Biochemist: Let's start with the surface of the target that the binder covers. The target is a YbaK/EbsC family protein from the TACK group of archaea, and the binder is a 69-residue minibinder. Nothing here has been measured at the bench: the structures and every verdict on binding are computed, so each effect is a prediction.
Target sequence: MFKQYNDRMLQDYIKEKGVDAEILYFKEHTMTVEAAAENLKVSKDRIIKSILVLNEKNEPFLIILNGDRKISFKKVANVTGSEYIRLAKAREVKEILGYEIGSVPPIFHKNSVRTFVDERVLGYDYVIGGGGSTHSLLKIRPIDIVKLTNASVFDISE
Starting binder: QKTKLDKLQKKFGAFYGQLLEKQEKEAPNPNDKELVKKVREAFFQFVKGKLTADELDEKLDEFKEEAKQ

Modelled complex:
Amino acid sequence: MFKQYNDRMLQDYIKEKGVDAEILYFKEHTMTVEAAAENLKVSKDRIIKSILVLNEKNEPFLIILNGDRKISFKKVANVTGSEYIRLAKAREVKEILGYEIGSVPPIFHKNSVRTFVDERVLGYDYVIGGGGSTHSLLKIRPIDIVKLTNASVFDISE
Amino acid sequence: QKTKLDKLQKKFGAFYGQLLEKQEKEAPNPNDKELVKKVREAFFQFVKGKLTADELDEKLDEFKEEAKQ
């Protein structure tokens, strides 16, 4: 029986690591960039997406970028040395990361996955990502994302 | 220290974000592209523990002066 990750486990992780991050709770769902931006009354570029992709060998990568941008599959293929990149299916997200699509935080996953942060994410004092549930978001510094995930930083969006 | 890291992230983010925005809005400039690379490398040196917060802060001041040229 698989173990699902959630917002409470994320909160415990943040406390354990001593990270100055905050989980925010809402009555309305926060599963989309649009919903998150509305709930927080902020621009979509301050919202980040954590998207699982796989290459031709089914090797997983986590891609973190601003909500108003799109993944460049070509750029991701180049930096990973892959022939092509595809989006993960919902089942793969649950099995690999331990979360439902739309709830994936930028940190703290069931399995360690090679992580790539789009360079534009670093242009903010804080960003808002998935908070491990359908009604929670994570406010966190980009520095802490890169430190905790050992992420590489590249231009990987369009 | 939390307060120091907050100030550093804000300073870094504001400066680095401005450099990237300029790069996207204007034709690529070799000096701007090189500066973006230097700023990003300093960030990684800090994350890896090879620079202290104070050292990165000082480098950001130096990079800001370089950007004026």

Structural biologist: The target's site mixes greasy and charged side chains. L122, I143, V146 and V153 offer nonpolar contact, while D20, R69, E119, R120, D125, R141 and K147 bring charge. The binder lays its first two helices there. From helix 1, L5, Q9, F12, Y16 and L20 make contact, with D6 and E24 pairing with target arginines. From helix 2, F43, F44, F46 and V47 supply nonpolar contact, and R40 pairs with the target's E119.

Biochemist: The first round makes four changes, D6→I/Q9→N/E24→V/F43→Y. What were those residues doing?

Structural biologist: On helix 1, D6 pairs with the target's R141, though it also sits near D20, a like charge. Q9 hydrogen-bonds to the backbone of Y124 and I143 and packs against D125, R141, P142 and I143. E24 bridges R69 and R120. On helix 2, F43 packs against L122, I143 and V146. With all four changed, predicted binding is much weaker, and the model can't place the binder with confidence. A likely factor is the loss of two acids that faced target arginines, but the four changes can't be separated.

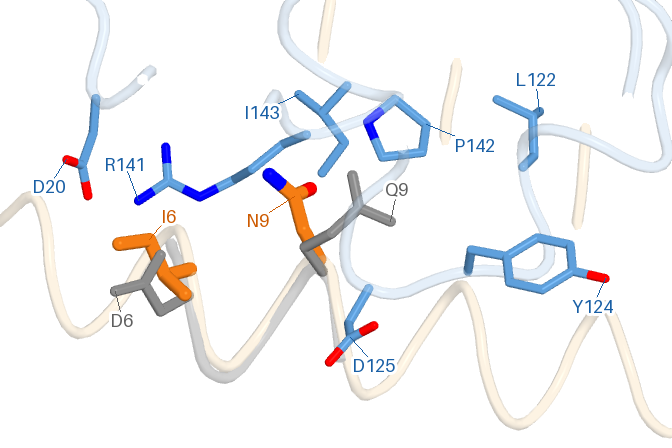
Close-up of D6→I and Q9→N laid onto the earlier pose, near the target's D20, Y124, R141 and I143, with the old side chains gray, the new ones orange and the target's residues blue. The close-ups each come from a single predicted structure, whose polar contacts are dashed; some don't hold up in repeat predictions, and the text doesn't count them.

Biochemist: So the starting design remains the current lead. Next is K2→Y/F12→L/R40→Q/F44→L.

Structural biologist: K2 only grazes the target's R141, and F12 packs on L122. On helix 2, R40 bridges E119 and rests on V153, which F44 also touches. The combination is far less likely to bind, by the model, and no reliable placement comes back. R40→Q removes the positive charge facing E119, which may contribute.

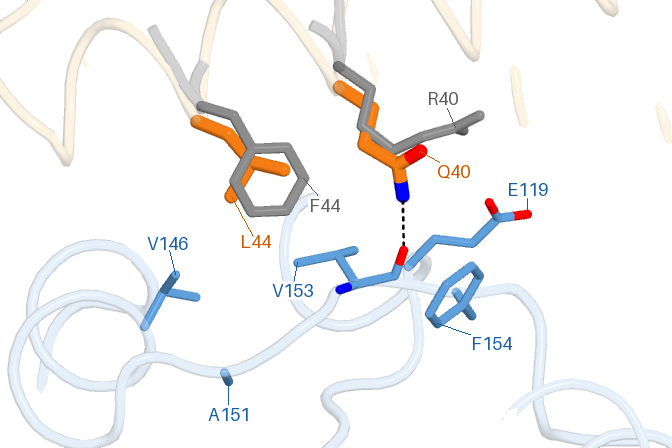
Close-up of R40→Q and F44→L, with the target's E119, V146, V153 and F154.

Biochemist: The lead is unchanged. What about Y16→I/L20→F, both on helix 1?

Structural biologist: Y16 lies against the target's E119 and L122, and L20 against E119 and R120. Predicted binding drops sharply for the pair, again without a trustworthy pose. Both replacements are nonpolar, and the contacts don't tell us why they fail together.

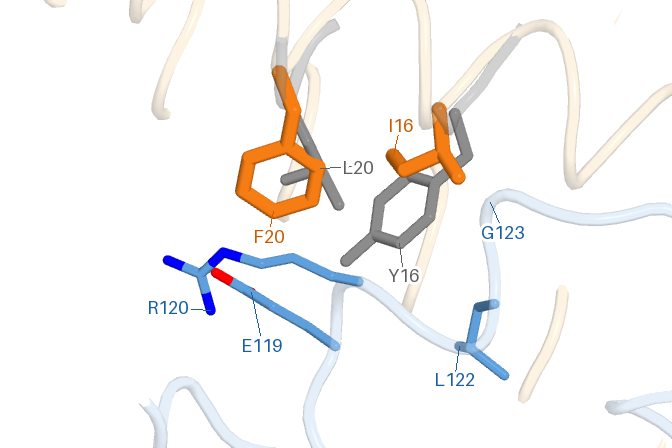
Close-up of Y16→I and L20→F laid onto the earlier pose, with the target's E119, R120 and L122.

Biochemist: Still from the starting design, helix 2 takes F46→Y/V47→W.

Structural biologist: F46 packs against the target's I143, and V47 against K147. By the model, this version is far less likely to bind, and its position on the target is uncertain. Tryptophan is much larger than valine, so crowding at position 47 is one possible cause, but this round doesn't isolate it.

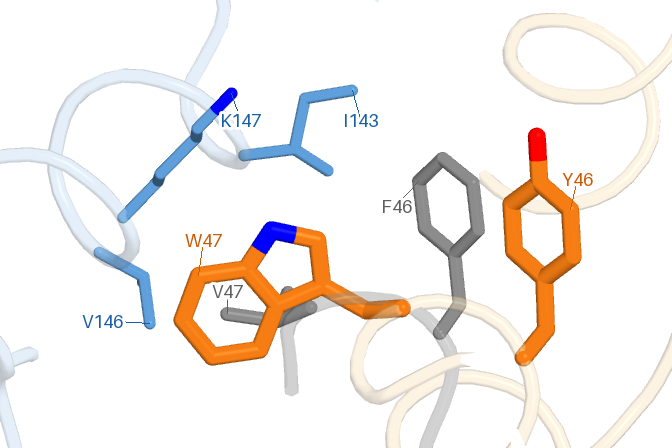
Close-up of F46→Y and V47→W, with the target's I143, V146 and K147.

Biochemist: With the same lead, one change stands alone: L5→D. What does L5 do?

Structural biologist: It sits near the start of helix 1, packing on the target's R141 and I143. Aspartate there makes predicted binding much weaker, and the modelled complex loses its confident arrangement. The acid might have suited R141, but it is a poor match for greasy I143, which is probably what hurts.

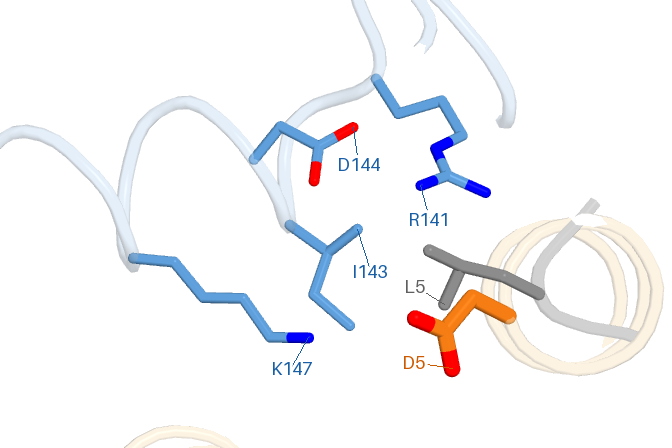
Close-up of L5→D, with the target's R141, I143, D144 and K147.

Biochemist: The lead stands. Now L20→A/F43→E, one change on each helix.

Structural biologist: L20 covers part of the target's E119 and R120, while F43 meets L122, I143 and V146. Together the changes leave the design far less likely to bind, by the model, with no dependable pose. Putting a negative charge among those three nonpolar residues is the likelier problem, though L20→A also trims the side chain.

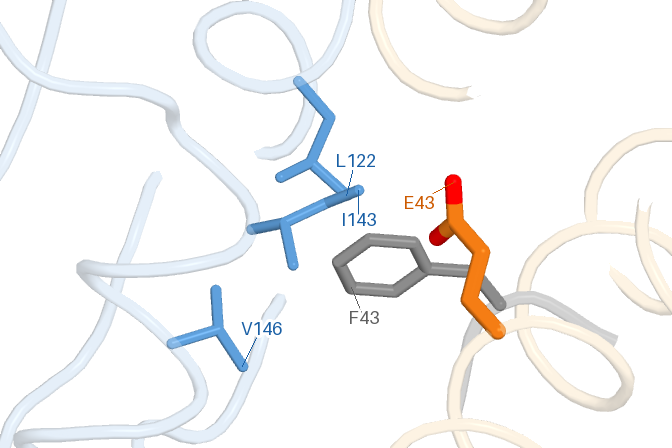
Close-up of F43→E laid onto the earlier pose, with the target's L122, I143 and V146.

Biochemist: Again from the starting design: K2→R/K10→R/A14→G/F46→G.

Structural biologist: K2 and A14 have only slight contact, with the target's R141 and G123 respectively. K10 packs on D125, and F46 on I143. The four together bring a large fall in predicted binding, and the model is unsure where the binder sits. The two arginines keep their positive charge, whereas F46→G strips away the whole ring that covered I143, a plausible part of the loss.

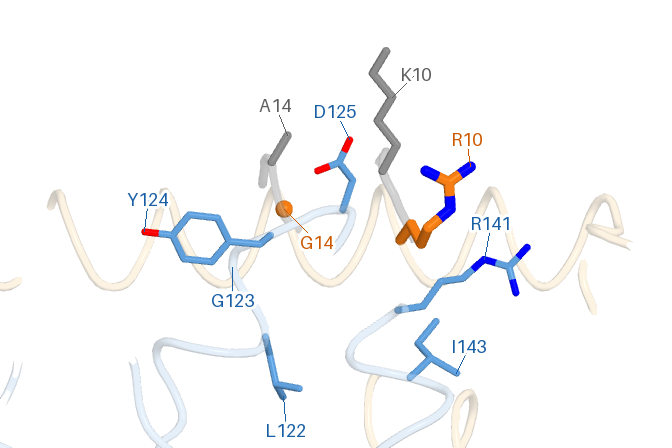
Close-up of K10→R and A14→G laid onto the earlier pose, with the target's G123, Y124 and D125.

Biochemist: The lead hasn't moved. Suppose methionine replaces two helix 1 residues, L5→M/Y16→M.

Structural biologist: L5 touches the target's R141 and I143, and Y16 touches E119 and L122. Predicted binding is much weaker with both methionines, and confidence in the pose disappears. Methionine is nonpolar too, so the contacts give no clear reason.

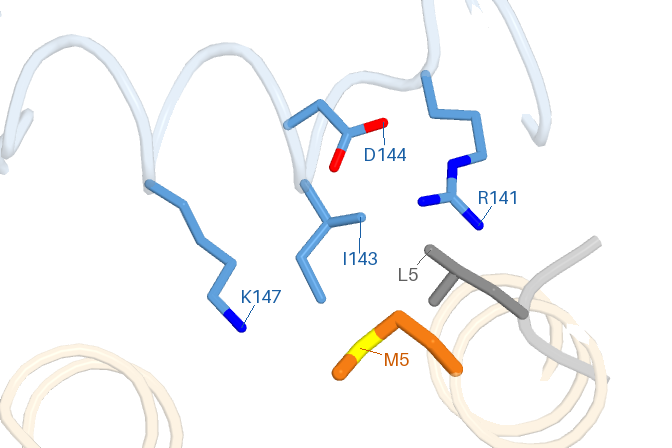
Close-up of L5→M, with the target's R141, I143, D144 and K147.

Biochemist: Next, a single change to the same lead: L20→W, where leucine packs on the target's E119 and R120.

Structural biologist: This one is less likely to bind, by the model, but the complex is still placed with confidence. W20 keeps both contacts and adds D155, while F44 picks up V146. More contact comes with a weaker prediction, and the contact list doesn't explain why.

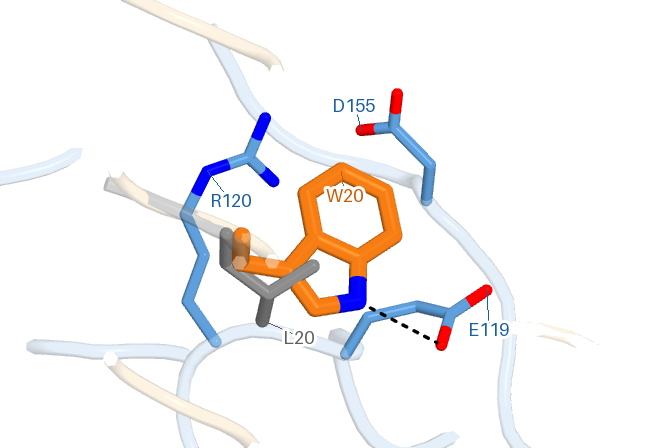
Close-up of L20→W, with the target's E119, R120 and D155.

Biochemist: The starting design still leads. The next round is D6→E/Q9→R/Y16→W/F44→Y.

Structural biologist: D6 bridges the target's R141. Q9 bonds to the backbone of Y124 and I143 and also packs near R141. Y16 covers E119 and L122, and F44 covers V153. The set is predicted to bind far more weakly, with no settled pose. D6→E preserves the acid, but Q9→R brings a positive charge towards R141, so repulsion may play a part.

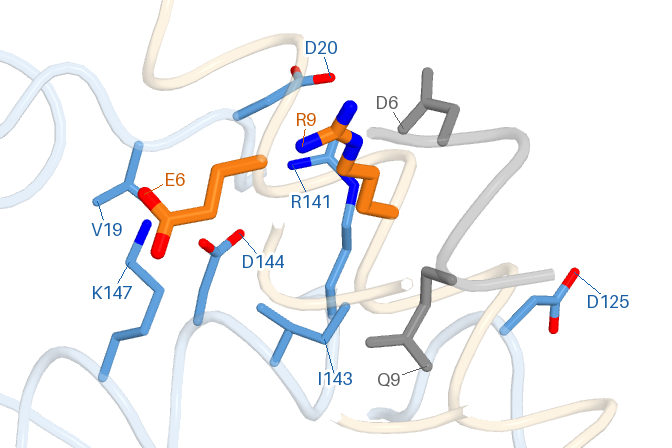
Close-up of D6→E and Q9→R laid onto the earlier pose, with the target's D20, D125, R141 and I143.

Biochemist: Same lead, and another four: Q9→W/L20→E/E24→W/F43→Q.

Structural biologist: Q9 has its backbone hydrogen bonds at the target's Y124 and I143, L20 packs on E119 and R120, E24 bridges R69 and R120, and F43 fills in against L122, I143 and V146. By the model, binding becomes far less likely, and the placement can't be relied on. Polar glutamine is a poor stand-in for phenylalanine at that nonpolar patch, though the other three changes may matter as much.

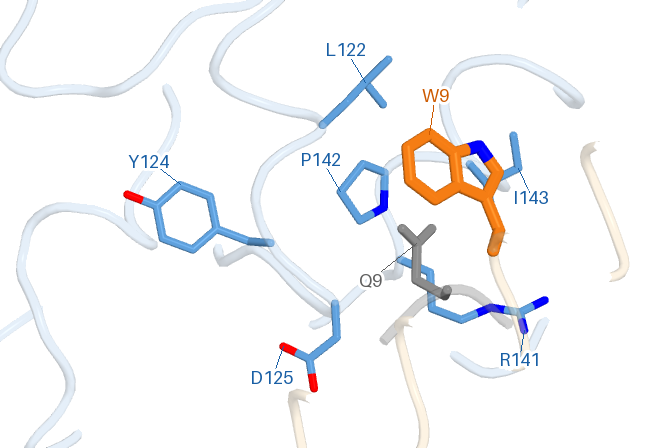
Close-up of Q9→W, with the target's L122, Y124, R141 and I143.

Biochemist: Then L5→M/Q9→A/L20→N/F43→Y, at four positions we have met before.

Structural biologist: The old contacts are the ones just described: L5 at the target's R141 and I143, Q9 around Y124, D125, R141, P142 and I143, L20 at E119 and R120, and F43 at L122, I143 and V146. Predicted binding is weaker, though the pose holds. M5 keeps only R141, A9 only D125, and N20 has little contact left. Y43 keeps its packing and adds a hydrogen bond to the backbone of I143. Elsewhere, F44 gains V146 and V47 gains I143, while F12 loses L122. The thinner contact along helix 1 probably outweighs the gains.

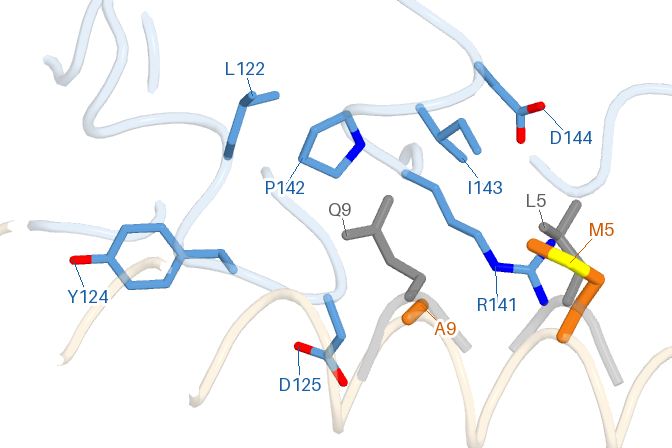
Close-up of L5→M and Q9→A, with the target's D125, R141, P142 and I143.

Biochemist: The starting design is still the lead. G17→R comes alone, on helix 1, where the glycine only skims the target's G123.

Structural biologist: Predicted binding is stronger, so R17 is carried forward. The arginine packs on G123 and Y124. Glycine has no side chain to offer, so the added reach is the likely benefit.

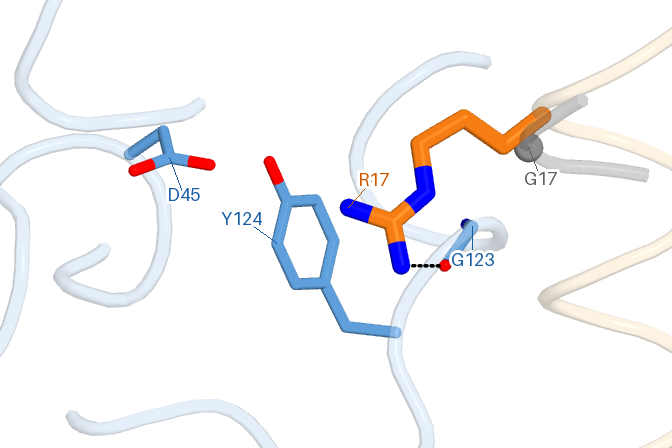
Close-up of G17→R, with the target's D45, G123 and Y124.

Biochemist: With R17 in the current lead, the next round adds Q9→L/G13→A.

Structural biologist: Q9 is still hydrogen-bonded to the backbone of the target's Y124 and I143 and packed on D125, R141, P142 and I143. G13 lies close to L122, G123 and Y124 without real packing. The pair makes the design far more likely to bind, by the model, and both changes stay. L9 gives up the hydrogen bonds but packs on R141 and I143, while A13 packs on G123, Y124 and D125. L5 loses R141 and F43 loses V146. Nonpolar leucine suits I143, which may help, but the pair's separate shares are unknown.

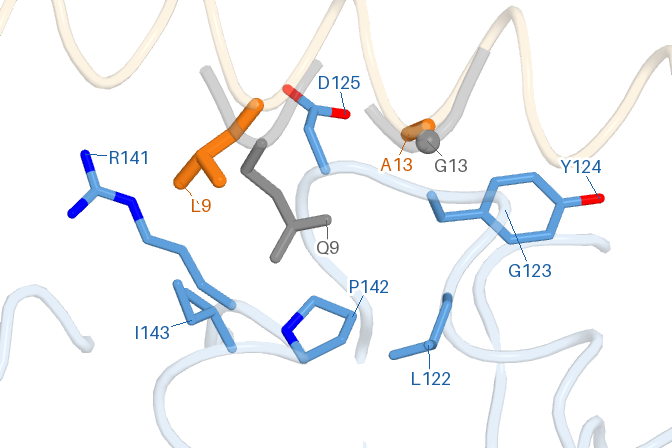
Close-up of Q9→L and G13→A, with the target's G123, Y124, D125, R141 and I143.

Biochemist: So L9, A13 and R17 are in the lead. Now T3→E/Y16→F/F44→V/E58→K.

Structural biologist: T3 and E58 have no steady contact with the target. Y16 packs on E119 and L122 and, in this lead, hydrogen-bonds to E119. F44 packs on V146 and V153. Predicted binding is stronger again, and all four changes are kept. F16 holds the packing without the hydrogen bond, V44 keeps V153 only, and neither E3 nor K58 touches the target steadily. Elsewhere, E24 gains a salt bridge with R69, R40 a hydrogen bond to the backbone of V153, and V47 contact with V146. Those gains may help, but no single change can be credited.

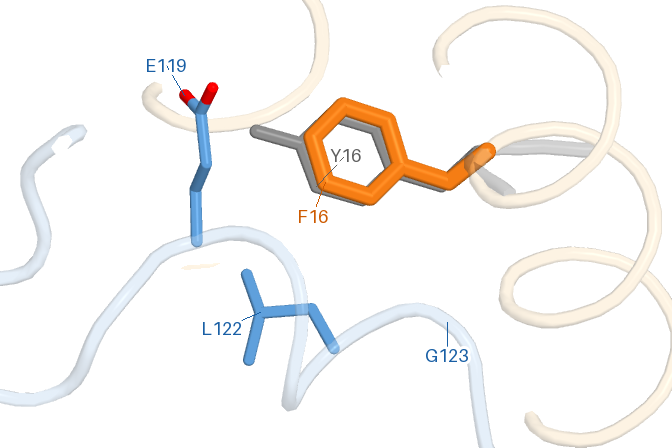
Close-up of Y16→F, with the target's E119, L122 and G123.

Biochemist: From that new lead, F46→Y is tried alone. F46 still packs on the target's I143.

Structural biologist: The prediction is essentially level, so F46 stays. Y46 packs on I143 as before, and keeping the aromatic ring probably explains the small effect. In the earlier pairing with V47→W, that casts more suspicion on the tryptophan, though the background was different.

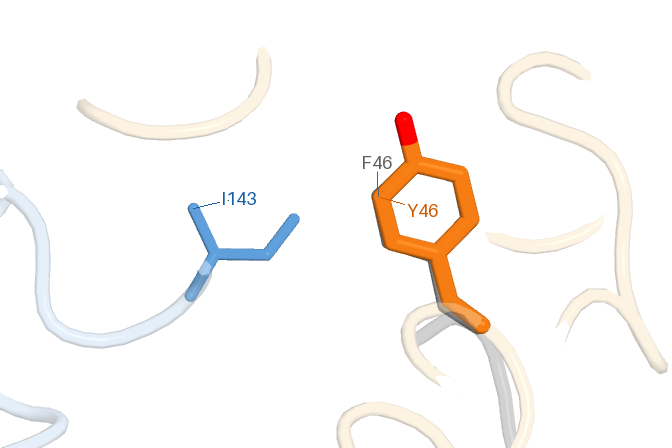
Close-up of F46→Y, with the target's I143.

Biochemist: The lead is the same. Next is A13→G/V36→A/R40→K/V47→I.

Structural biologist: A13 packs on the target's G123, Y124 and D125, and V36 just reaches E119. R40 bridges E119, bonds to the backbone of V153 and packs on V153 and F154. V47 packs on I143, V146 and K147. Overall, predicted binding barely shifts, and none of the four is adopted. G13 loses firm packing and A36 loses its contact. K40 keeps the salt bridge but not the backbone hydrogen bond, and I47 keeps all of V47's contacts. L9 gains D125, while F46 loses I143. Lysine's retained charge may soften the effect at position 40.

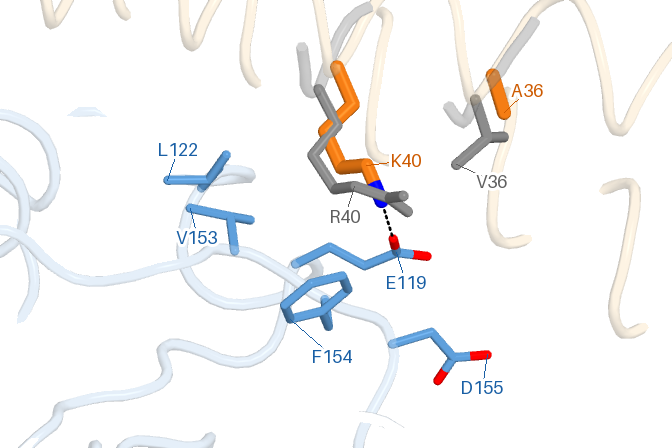
Close-up of V36→A and R40→K, with the target's E119, V153 and F154.

Biochemist: Still from the same lead, K10→Y/F16→I/R17→H/E24→K.

Structural biologist: K10 packs on the target's D125, and F16 on E119 and L122. R17 packs on G123 and Y124 and hydrogen-bonds to the backbone of G123. E24 bridges R69 and R120. The combination is far less likely to bind, by the model, and has no convincing pose. E24→K turns an attraction to two arginines into repulsion, a probable contributor among the four.

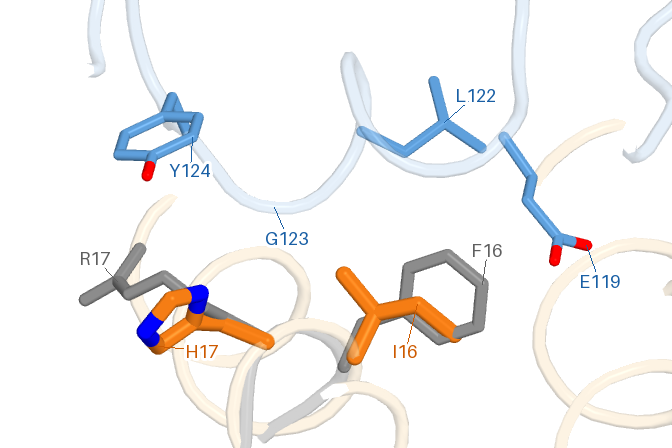
Close-up of F16→I and R17→H laid onto the earlier pose, with the target's E119, L122, G123 and Y124.

Biochemist: And A13→H/F16→K/R17→W/L20→H, against that lead?

Structural biologist: A13 packs on the target's G123, Y124 and D125, F16 on E119 and L122, and L20 on E119 and R120. R17 has its packing on G123 and Y124 and its hydrogen bond to the backbone of G123. Predicted binding is much weaker, and the model finds no firm placement. F16→K takes the ring away from L122, which may hurt, but the round doesn't single it out.

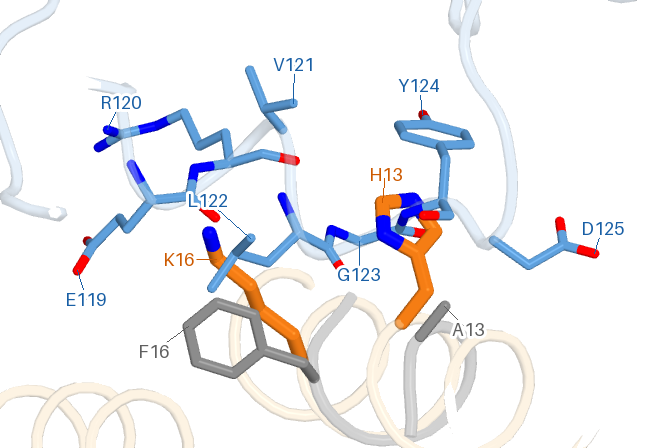
Close-up of A13→H and F16→K laid onto the earlier pose, with the target's E119, L122, G123, Y124 and D125.

Biochemist: That was the last round. Which design finishes as the best?

Structural biologist: The one with T3→E/Q9→L/G13→A/Y16→F/G17→R/F44→V/E58→K. It is predicted to bind far more strongly than the starting design, in a confident pose.
Final binder: QKEKLDKLLKKFAAFFRQLLEKQEKEAPNPNDKELVKKVREAFVQFVKGKLTADELDKKLDEFKEEAKQ

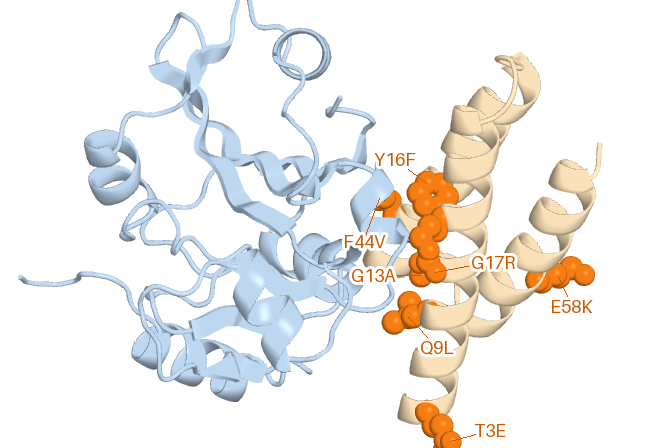
The whole final complex, with the target pale blue, the binder pale orange and the side chains that differ from the start shown as orange spheres.

Biochemist: What, then, does this target want from a binder?

Structural biologist: The predictions favor a helix 1 with nonpolar side chains at 5, 9, 16 and 20. L5 has the clearest warning against charge, since aspartate alone was very damaging. Leucine at 9 did well alongside alanine at 13, and phenylalanine at 16 sits in the best design. Leucine at 20 is worth keeping: even tryptophan, tested alone, was worse.

Position 17 favors arginine, the one gain isolated to a single change. Small alanine at 13 fits the best design, although glycine was tolerated in a mixed round.

Charge should complement the target's. Acids at 6 and 24 face its R141, R69 and R120, and a positive residue at 40 faces E119. K2 and K10 sit by the acids D20 and D125. Losses at these positions always came in combinations, so the advice is cautious.

On helix 2, the predictions favor phenylalanine at 43 for L122 and I143, an aromatic at 46 for I143, and valine at 44 and 47. Isoleucine at 47 appears tolerable, while tryptophan is suspect. Above all, avoid placing charge against the nonpolar patch, reversing the charges that face the target's arginines, or assuming that more contact means a better prediction.